# Reading a nanobody interface, one step at a time

The target is a WGR domain-containing protein from Pacificimonas flava, possibly just one domain of it. The site spans a helical face, neighbouring strands and a loop near the C-terminus.

Target sequence: MSANLPFKPLAFRACSENGRIARHYEIEASRDLFGGTIVETRWGRIGQRYRECRRFFPSEEEAAEYVRTILNRRAHAERRIGIPYRLF

Starting nanobody: QVQLVESGGGLVQPGGSLRLSCAASRSLSEFLLIGWYRQAPGKERESVASHLVGDFILYADSVKGRFTISRDNAKNTVYLQMNSLKPEDTAVYYCTTISLRRWVQSWGQGTQVTVSS

Computed backbone of the complex, before any changes:
Amino acid sequence: MSANLPFKPLAFRACSENGRIARHYEIEASRDLFGGTIVETRWGRIGQRYRECRRFFPSEEEAAEYVRTILNRRAHAERRIGIPYRLF
Amino acid sequence: QVQLVESGGGLVQPGGSLRLSCAASRSLSEFLLIGWYRQAPGKERESVASHLVGDFILYADSVKGRFTISRDNAKNTVYLQMNSLKPEDTAVYYCTTISLRRWVQSWGQGTQVTVSS
Repeated sequence: MSANLPFKPLAFRACSENGRIARHYEIEASRDLFGGTIVETRWGRIGQRYRECRRFFPSEEEAAEYVRTILNRRAHAERRIGIPYRLF
Repeated sequence: QVQLVESGGGLVQPGGSLRLSCAASRSLSEFLLIGWYRQAPGKERESVASHLVGDFILYADSVKGRFTISRDNAKNTVYLQMNSLKPEDTAVYYCTTISLRRWVQSWGQGTQVTVSS
């Protein structure tokens, strides 16, 4: 599908076969009235209330740098558990 | 404008291997996601393997252990190594990107992979 949706969440999950690991991570970007970018993240155990963080950035470049940074940190943390993530 | 050019599809027997390539017209550092989706006749397009920014790699359960995504940043190219191919892997494989800045998704033209005796 050729979709030009301006903002939709990117979500991914890791689940072990025995259910001990059931992690959700979600990230979304949106624009404010003045051209700035709001980055929202939500994460936690599937089926529980997720933790949230919201950050505002005056430029797309600053928002992109932030997103790169937090996904790098997430990737490093997830390597330790050995359970692959998949897009949800 | 991001242009994506896939190659490497073809006809292969069950148990065989293929390597798909996707050359992007932009640096891979500009993408939140670059990866592969596939669509079999009569089915919905599904994610196969994705490389997110920061070396975060995602696989569909159906291909885990058989397919490997990798990239060459100098060539702005992402690869999908497909091993132990099954008839169920028959589909058109699409390269796709999501831009990091505006989260706009782009698609290649697709390359056919057919796994048949």

Numbering runs sequentially along each chain, without an antibody scheme. Each step makes replacements in the nanobody and compares the variant with the incumbent, the best design so far. Every structure and outcome here is a computed prediction, with no experiment behind it.

## 1. R102S

In CDR3, R102 forms a salt bridge with target E60 but sits near the like-charged target R31. Does R102S bind less well than the starting design?

Prediction: No, it binds better, and becomes the incumbent. Serine only grazes target F7 and E60, while binder L100 gains contact with target R68. Relieving the repulsion probably outweighs losing the bridge.

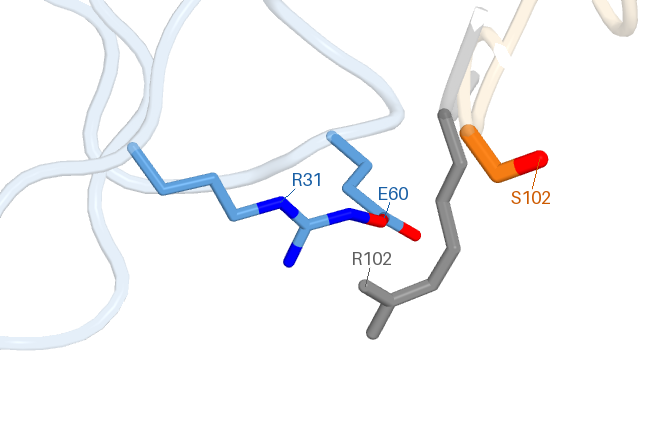
R102S beside target R31 and E60, with the old side chain gray, the new one orange and target residues blue. These views use one predicted model apiece and draw its polar contacts as dashes; the discussion ignores those that don't recur across predictions.

## 2. L52F, I57Y, R101T, S102A

In CDR2, L52 rests against target L10 and F12, and I57 brushes Y85. In CDR3, R101 bridges to target E61, and S102 makes only glancing contact. Would you expect these replacements to help engagement?

Prediction: No, they should hinder it greatly. F52 adds target L87, but the E61 bridge disappears, the binder shifts, and its W103 leaves target I27 and E28. No single replacement can be blamed.

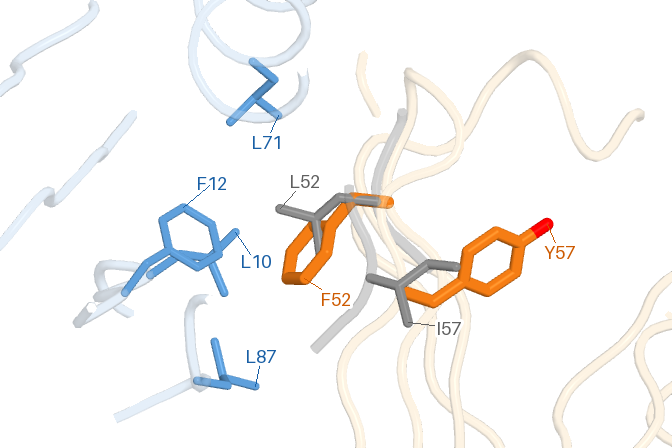
L52F and I57Y with target L10, F12, L71 and L87.

## 3. L32I, S50G, G54P, F56E

L32 in CDR1 contacts target L10, while S50 and G54 in CDR2 skim L87 and N72. Nearby, F56 nestles among target F12, R74, A75, E78 and Y85. Is this a gain-of-affinity combination?

Prediction: No, affinity falls sharply. No reliable binding arrangement emerges. A carboxylate near target E78 and a proline constraining the loop are both plausible culprits.

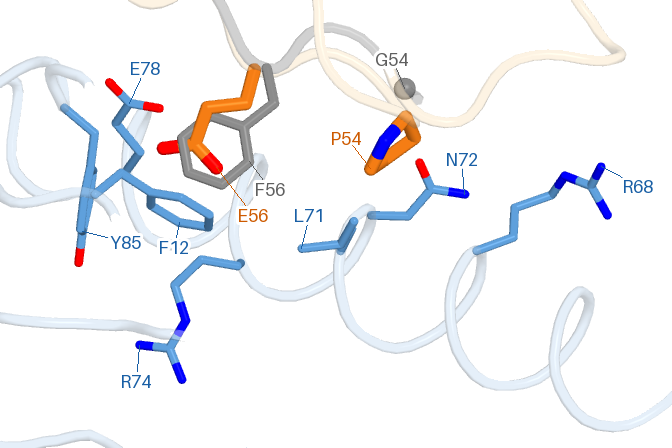
F56E and G54P overlaid on the incumbent's pose, near target F12, N72, E78 and Y85.

## 4. S29Y, L52F

S29 in CDR1 lightly touches target R68, and L52 lies against L10 and F12. Does binding survive this pair intact?

Prediction: No, it weakens greatly. Y29 finds no lasting partner. F52 reaches target L71 and L87, but binder V53 and L100 lose helix contacts. The larger ring may crowd its neighbours, though it is not tested alone.

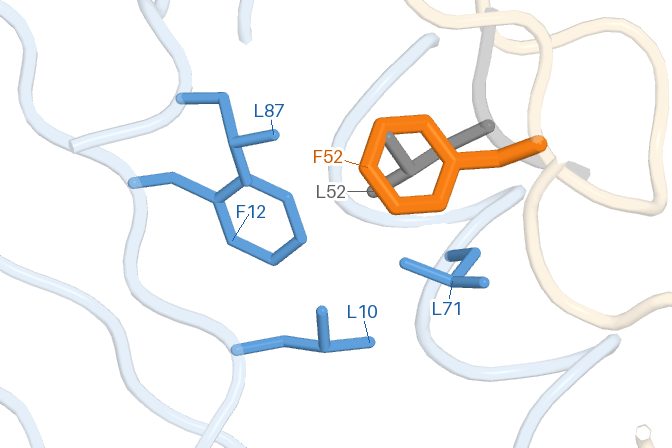
L52F among target L10, F12, L71 and L87.

## 5. L52R

Here only L52, the leucine against target L10 and F12, changes. Before L52R goes on the order sheet, does it hurt binding?

Prediction: Yes, binding suffers badly. The variant has no convincing placement on the target. This hydrophobic patch probably cannot accommodate a buried charge.

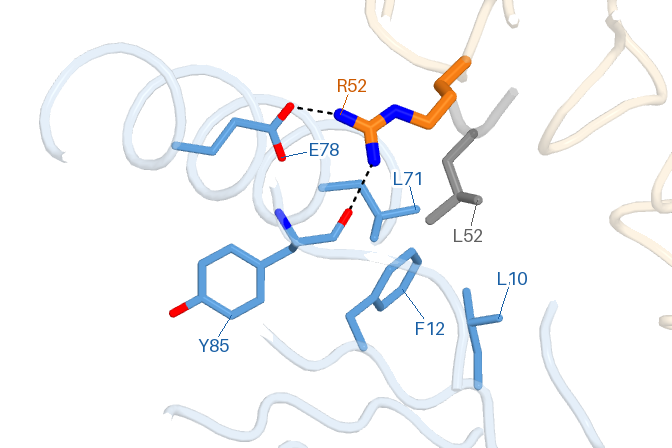
L52R with target L10, F12, L71, E78 and Y85.

## 6. L33H, L52V, Y59W, L100D

L33 in CDR1 grazes target L10, L52 covers L10 and F12, and Y59 in CDR2 brushes Y85 and R86. L100 in CDR3 lies along target A64, V67 and R68. Does this variant bind less well than the incumbent?

Prediction: Yes, far less well. The binder shifts. D100 bridges to target R68 and W59 makes a backbone hydrogen bond with L87, but D100 loses V67 and V52 loses F12. The new polar contacts apparently cannot make up for the lost packing.

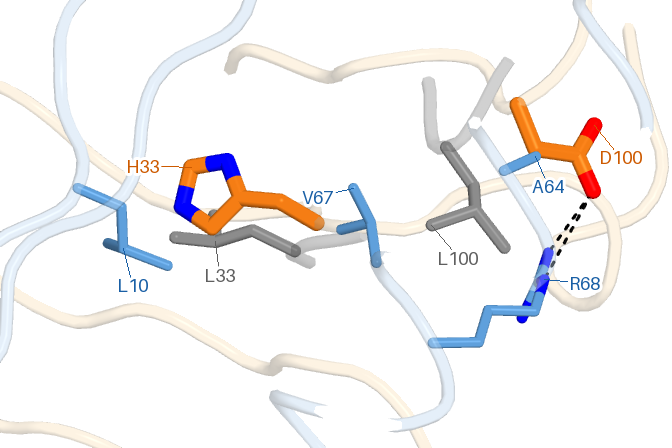
L100D and L33H with target L10, A64, V67 and R68.

## 7. F56Y, L58Y, R101W, S102G

F56 and its CDR2 neighbour L58 share target F12 and Y85, with L58 also reaching R86 and L87. R101 pairs with target E61, and S102 skims E60. Should these replacements help engagement?

Prediction: No, they should hinder it severely. In a shifted pose, Y56 hydrogen-bonds to target N72 but leaves F12 and Y85. W101 touches target E61 but cannot form a salt bridge. Either loss could matter.

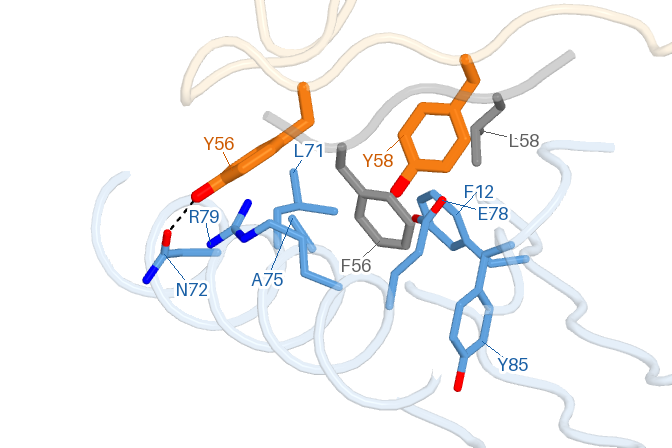
F56Y and L58Y near target F12, N72, A75 and Y85.

## 8. L33F

L33 makes only slight contact with target L10. Is L33F a gain-of-affinity replacement?

Prediction: No, it reduces affinity. The ring gains no stable contact, the binder moves, and L52, L58 and W103 lose target F12, R86 and I27 respectively. Extra bulk here seems to unsettle the surrounding interface.

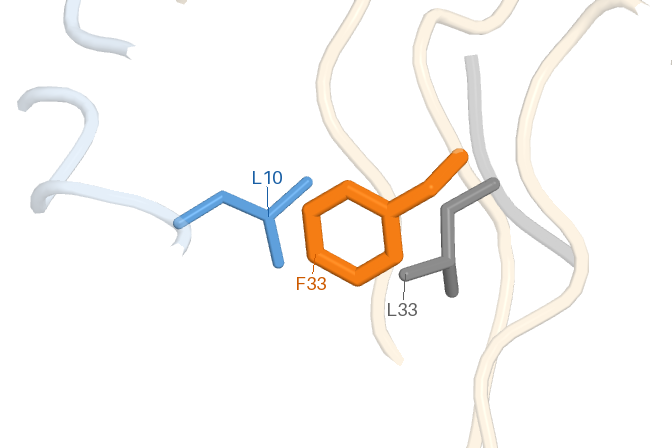
L33F beside target L10.

## 9. D55E, F56R, L58R, L100I

D55 in CDR2 skims target A75 and R79. F56 and L58 cover target F12 and Y85, and L100 leans on the helix at A64, V67 and R68. Does binding survive these replacements?

Prediction: No, it weakens drastically. The modelled placement becomes unreliable. Arginines on a largely hydrophobic patch are a likely cause, though the other changes may contribute.

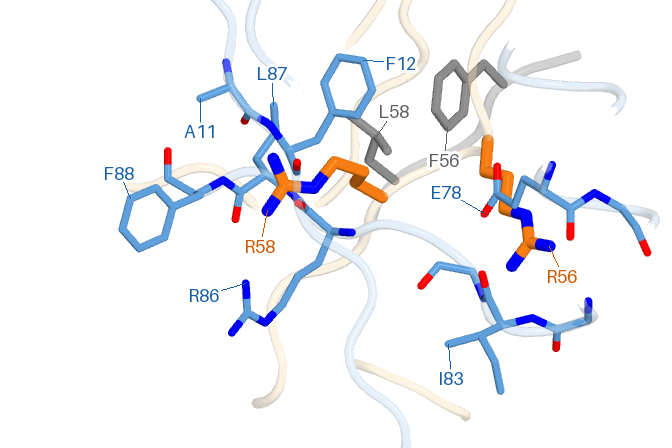
L58R and F56R overlaid on the incumbent's pose, near target F12, E78, R86 and L87.

## 10. L32D, F56Y

L32 sits against target L10, and F56 fills the space between F12, Y85 and the helix. Before we order this pair, does it hurt binding?

Prediction: Yes, considerably. The binder repositions, with D32 bridging to target R68 and Y56 hydrogen-bonding to H76. Binder L52 loses target L10 and F12. As in step 7, Y56 leaves the pocket, perhaps because its hydroxyl fits poorly there.

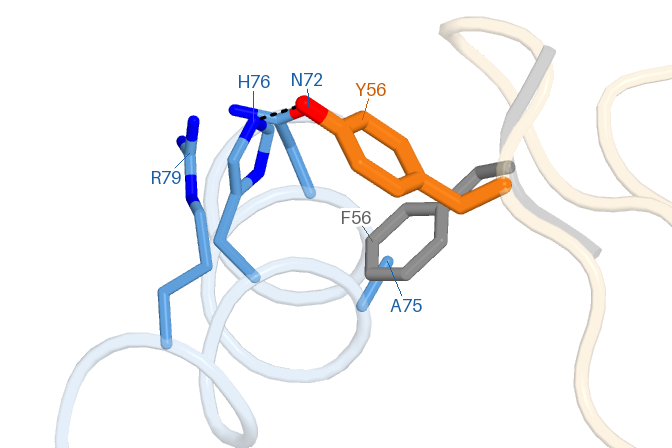
F56Y near target N72, A75, H76 and R79, with the old binder laid onto the new pose.

## 11. I57V

I57 has just a glancing contact with target Y85. Does I57V bind less well than the incumbent?

Prediction: No, about as well, so the incumbent stays. Valine brushes target Y85 similarly, suggesting that the missing methyl group contributes little.

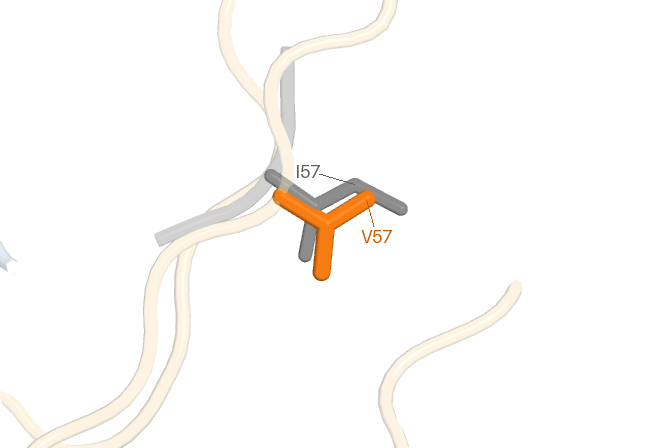
I57V, with no target residue close enough to draw.

## 12. F56K

F56 contacts target F12, R74, A75, E78 and Y85. Would you expect a lysine here to help engagement?

Prediction: No, it should hinder it. K56 keeps target F12 and Y85 and forms a salt bridge with E78, but gives up R74 and A75. Filling the pocket appears to matter more than pairing with its acid.

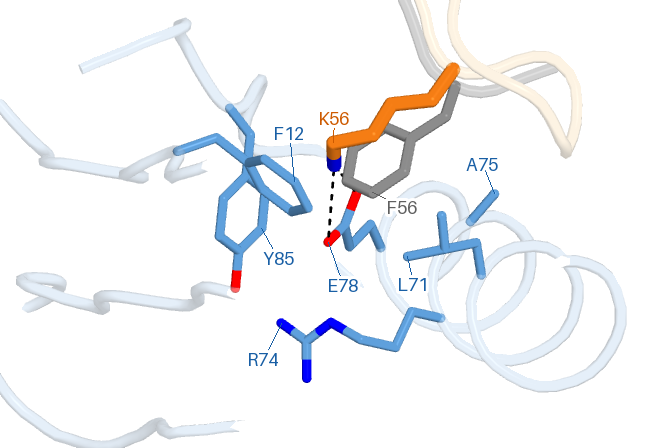
F56K among target F12, R74, A75, E78 and Y85.

## 13. F56S, Y59Q, R101Y, W103V

F56 occupies its pocket, Y59 brushes target Y85 and R86, and R101 bridges to E61. W103 in CDR3 lies across target F7, I27, E28 and A29. Is this a gain-of-affinity set?

Prediction: No, affinity drops steeply. No dependable complex emerges. Shrinking two aromatic side chains while removing a salt bridge probably strips away too much support.

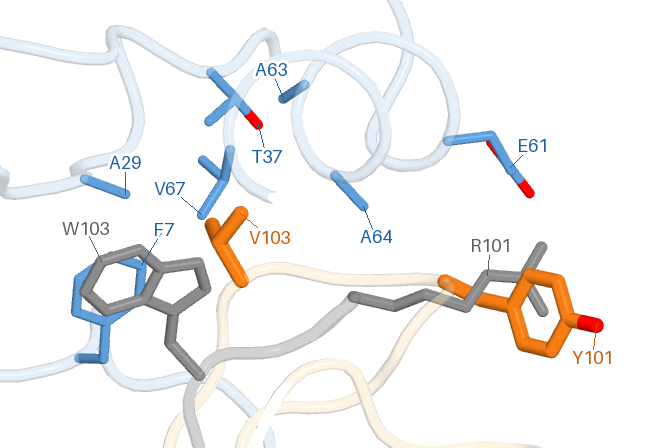
W103V and R101Y near target F7, A29, E61 and V67.

## 14. D55G, Q105R

D55 only skims target A75 and R79, and Q105 in CDR3 has no regular partner. Does binding survive this pair intact?

Prediction: Yes, and it improves, making this the incumbent. Neither new residue adds contacts. Elsewhere, framework Y37 gains target L87 and binder L52 gains L71, while L100 loses R68. Glycine may let CDR2 settle differently, but its effect cannot be separated from that of R105.

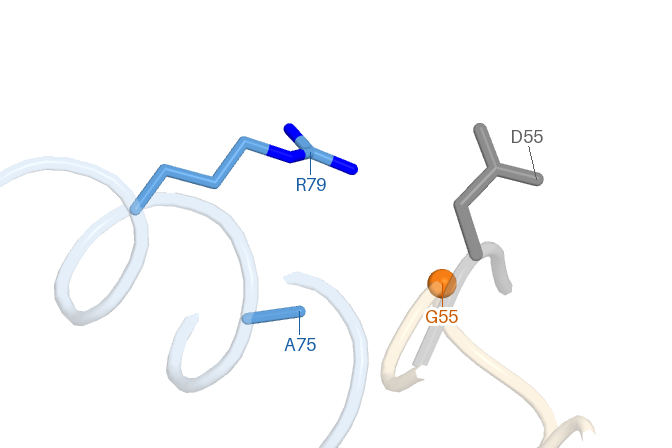
D55G beside target A75 and R79.

## 15. F56M, I57F, S99D, V104E

F56 sits among target F12, R74, A75, E78 and Y85, and I57 grazes Y85. S99 and V104 in CDR3 hold no lasting contacts. Before this set goes on the order sheet, does it hurt binding?

Prediction: No, it helps, and the variant takes over as incumbent. M56 keeps all of phenylalanine's partners, as suits a flexible, nonpolar side chain. F57 stays peripheral, D99 and E104 find no partners, and binder R101 gains a backbone hydrogen bond to target R31. The contacts do not reveal which replacement earns the gain.

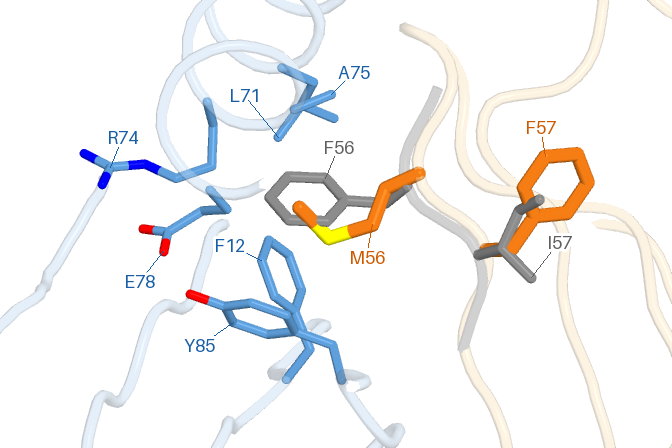
F56M and I57F with target F12, R74, A75, E78 and Y85.

## 16. F57L

F57 lightly touches target Y85. Does F57L bind less well than the incumbent?

Prediction: No, about as well, and the incumbent stays. Leucine also grazes target Y85. Binder R101 loses its hydrogen bond to target R31, which suggests that this bond counts for little.

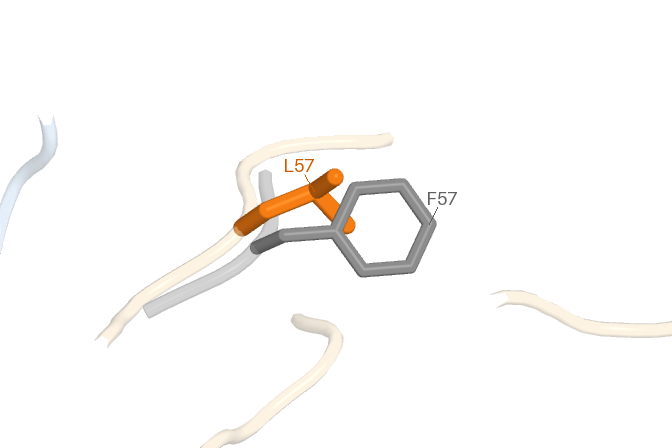
F57L, with no target residue near enough to show.

## What this target wants

The best design comes from step 15 and carries D55G, F56M, I57F, S99D, R102S, V104E and Q105R. It is predicted to bind far better than the start, with a confidently modelled interface.

Final sequence: QVQLVESGGGLVQPGGSLRLSCAASRSLSEFLLIGWYRQAPGKERESVASHLVGGMFLYADSVKGRFTISRDNAKNTVYLQMNSLKPEDTAVYYCTTIDLRSWERSWGQGTQVTVSS

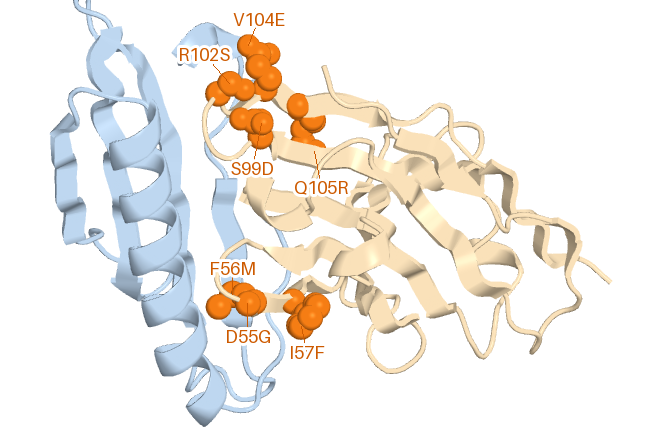
The final complex, with the target pale blue, the binder pale orange and side chains that differ from the start as orange spheres.

The predictions favor a nonpolar CDR2 core: leucine at 52 against target L10, F12 and L71, methionine or phenylalanine at 56 in the pocket by F12 and Y85, and leucine at 58 reaching L87. Position 57 accepts several hydrophobic side chains.

In CDR3, they favor a small serine over arginine at 102, near target R31. The best designs also keep L100 on the target helix, R101 paired with target E61 and W103 on the strand at target I27 to A29, though these change only in combinations. Framework D61 retains its salt bridge to target R86.

The predictions disfavor positive charge at binder positions 52 and 56, an aromatic ring at 33, and trading hydrophobic packing for a new salt bridge or hydrogen bond.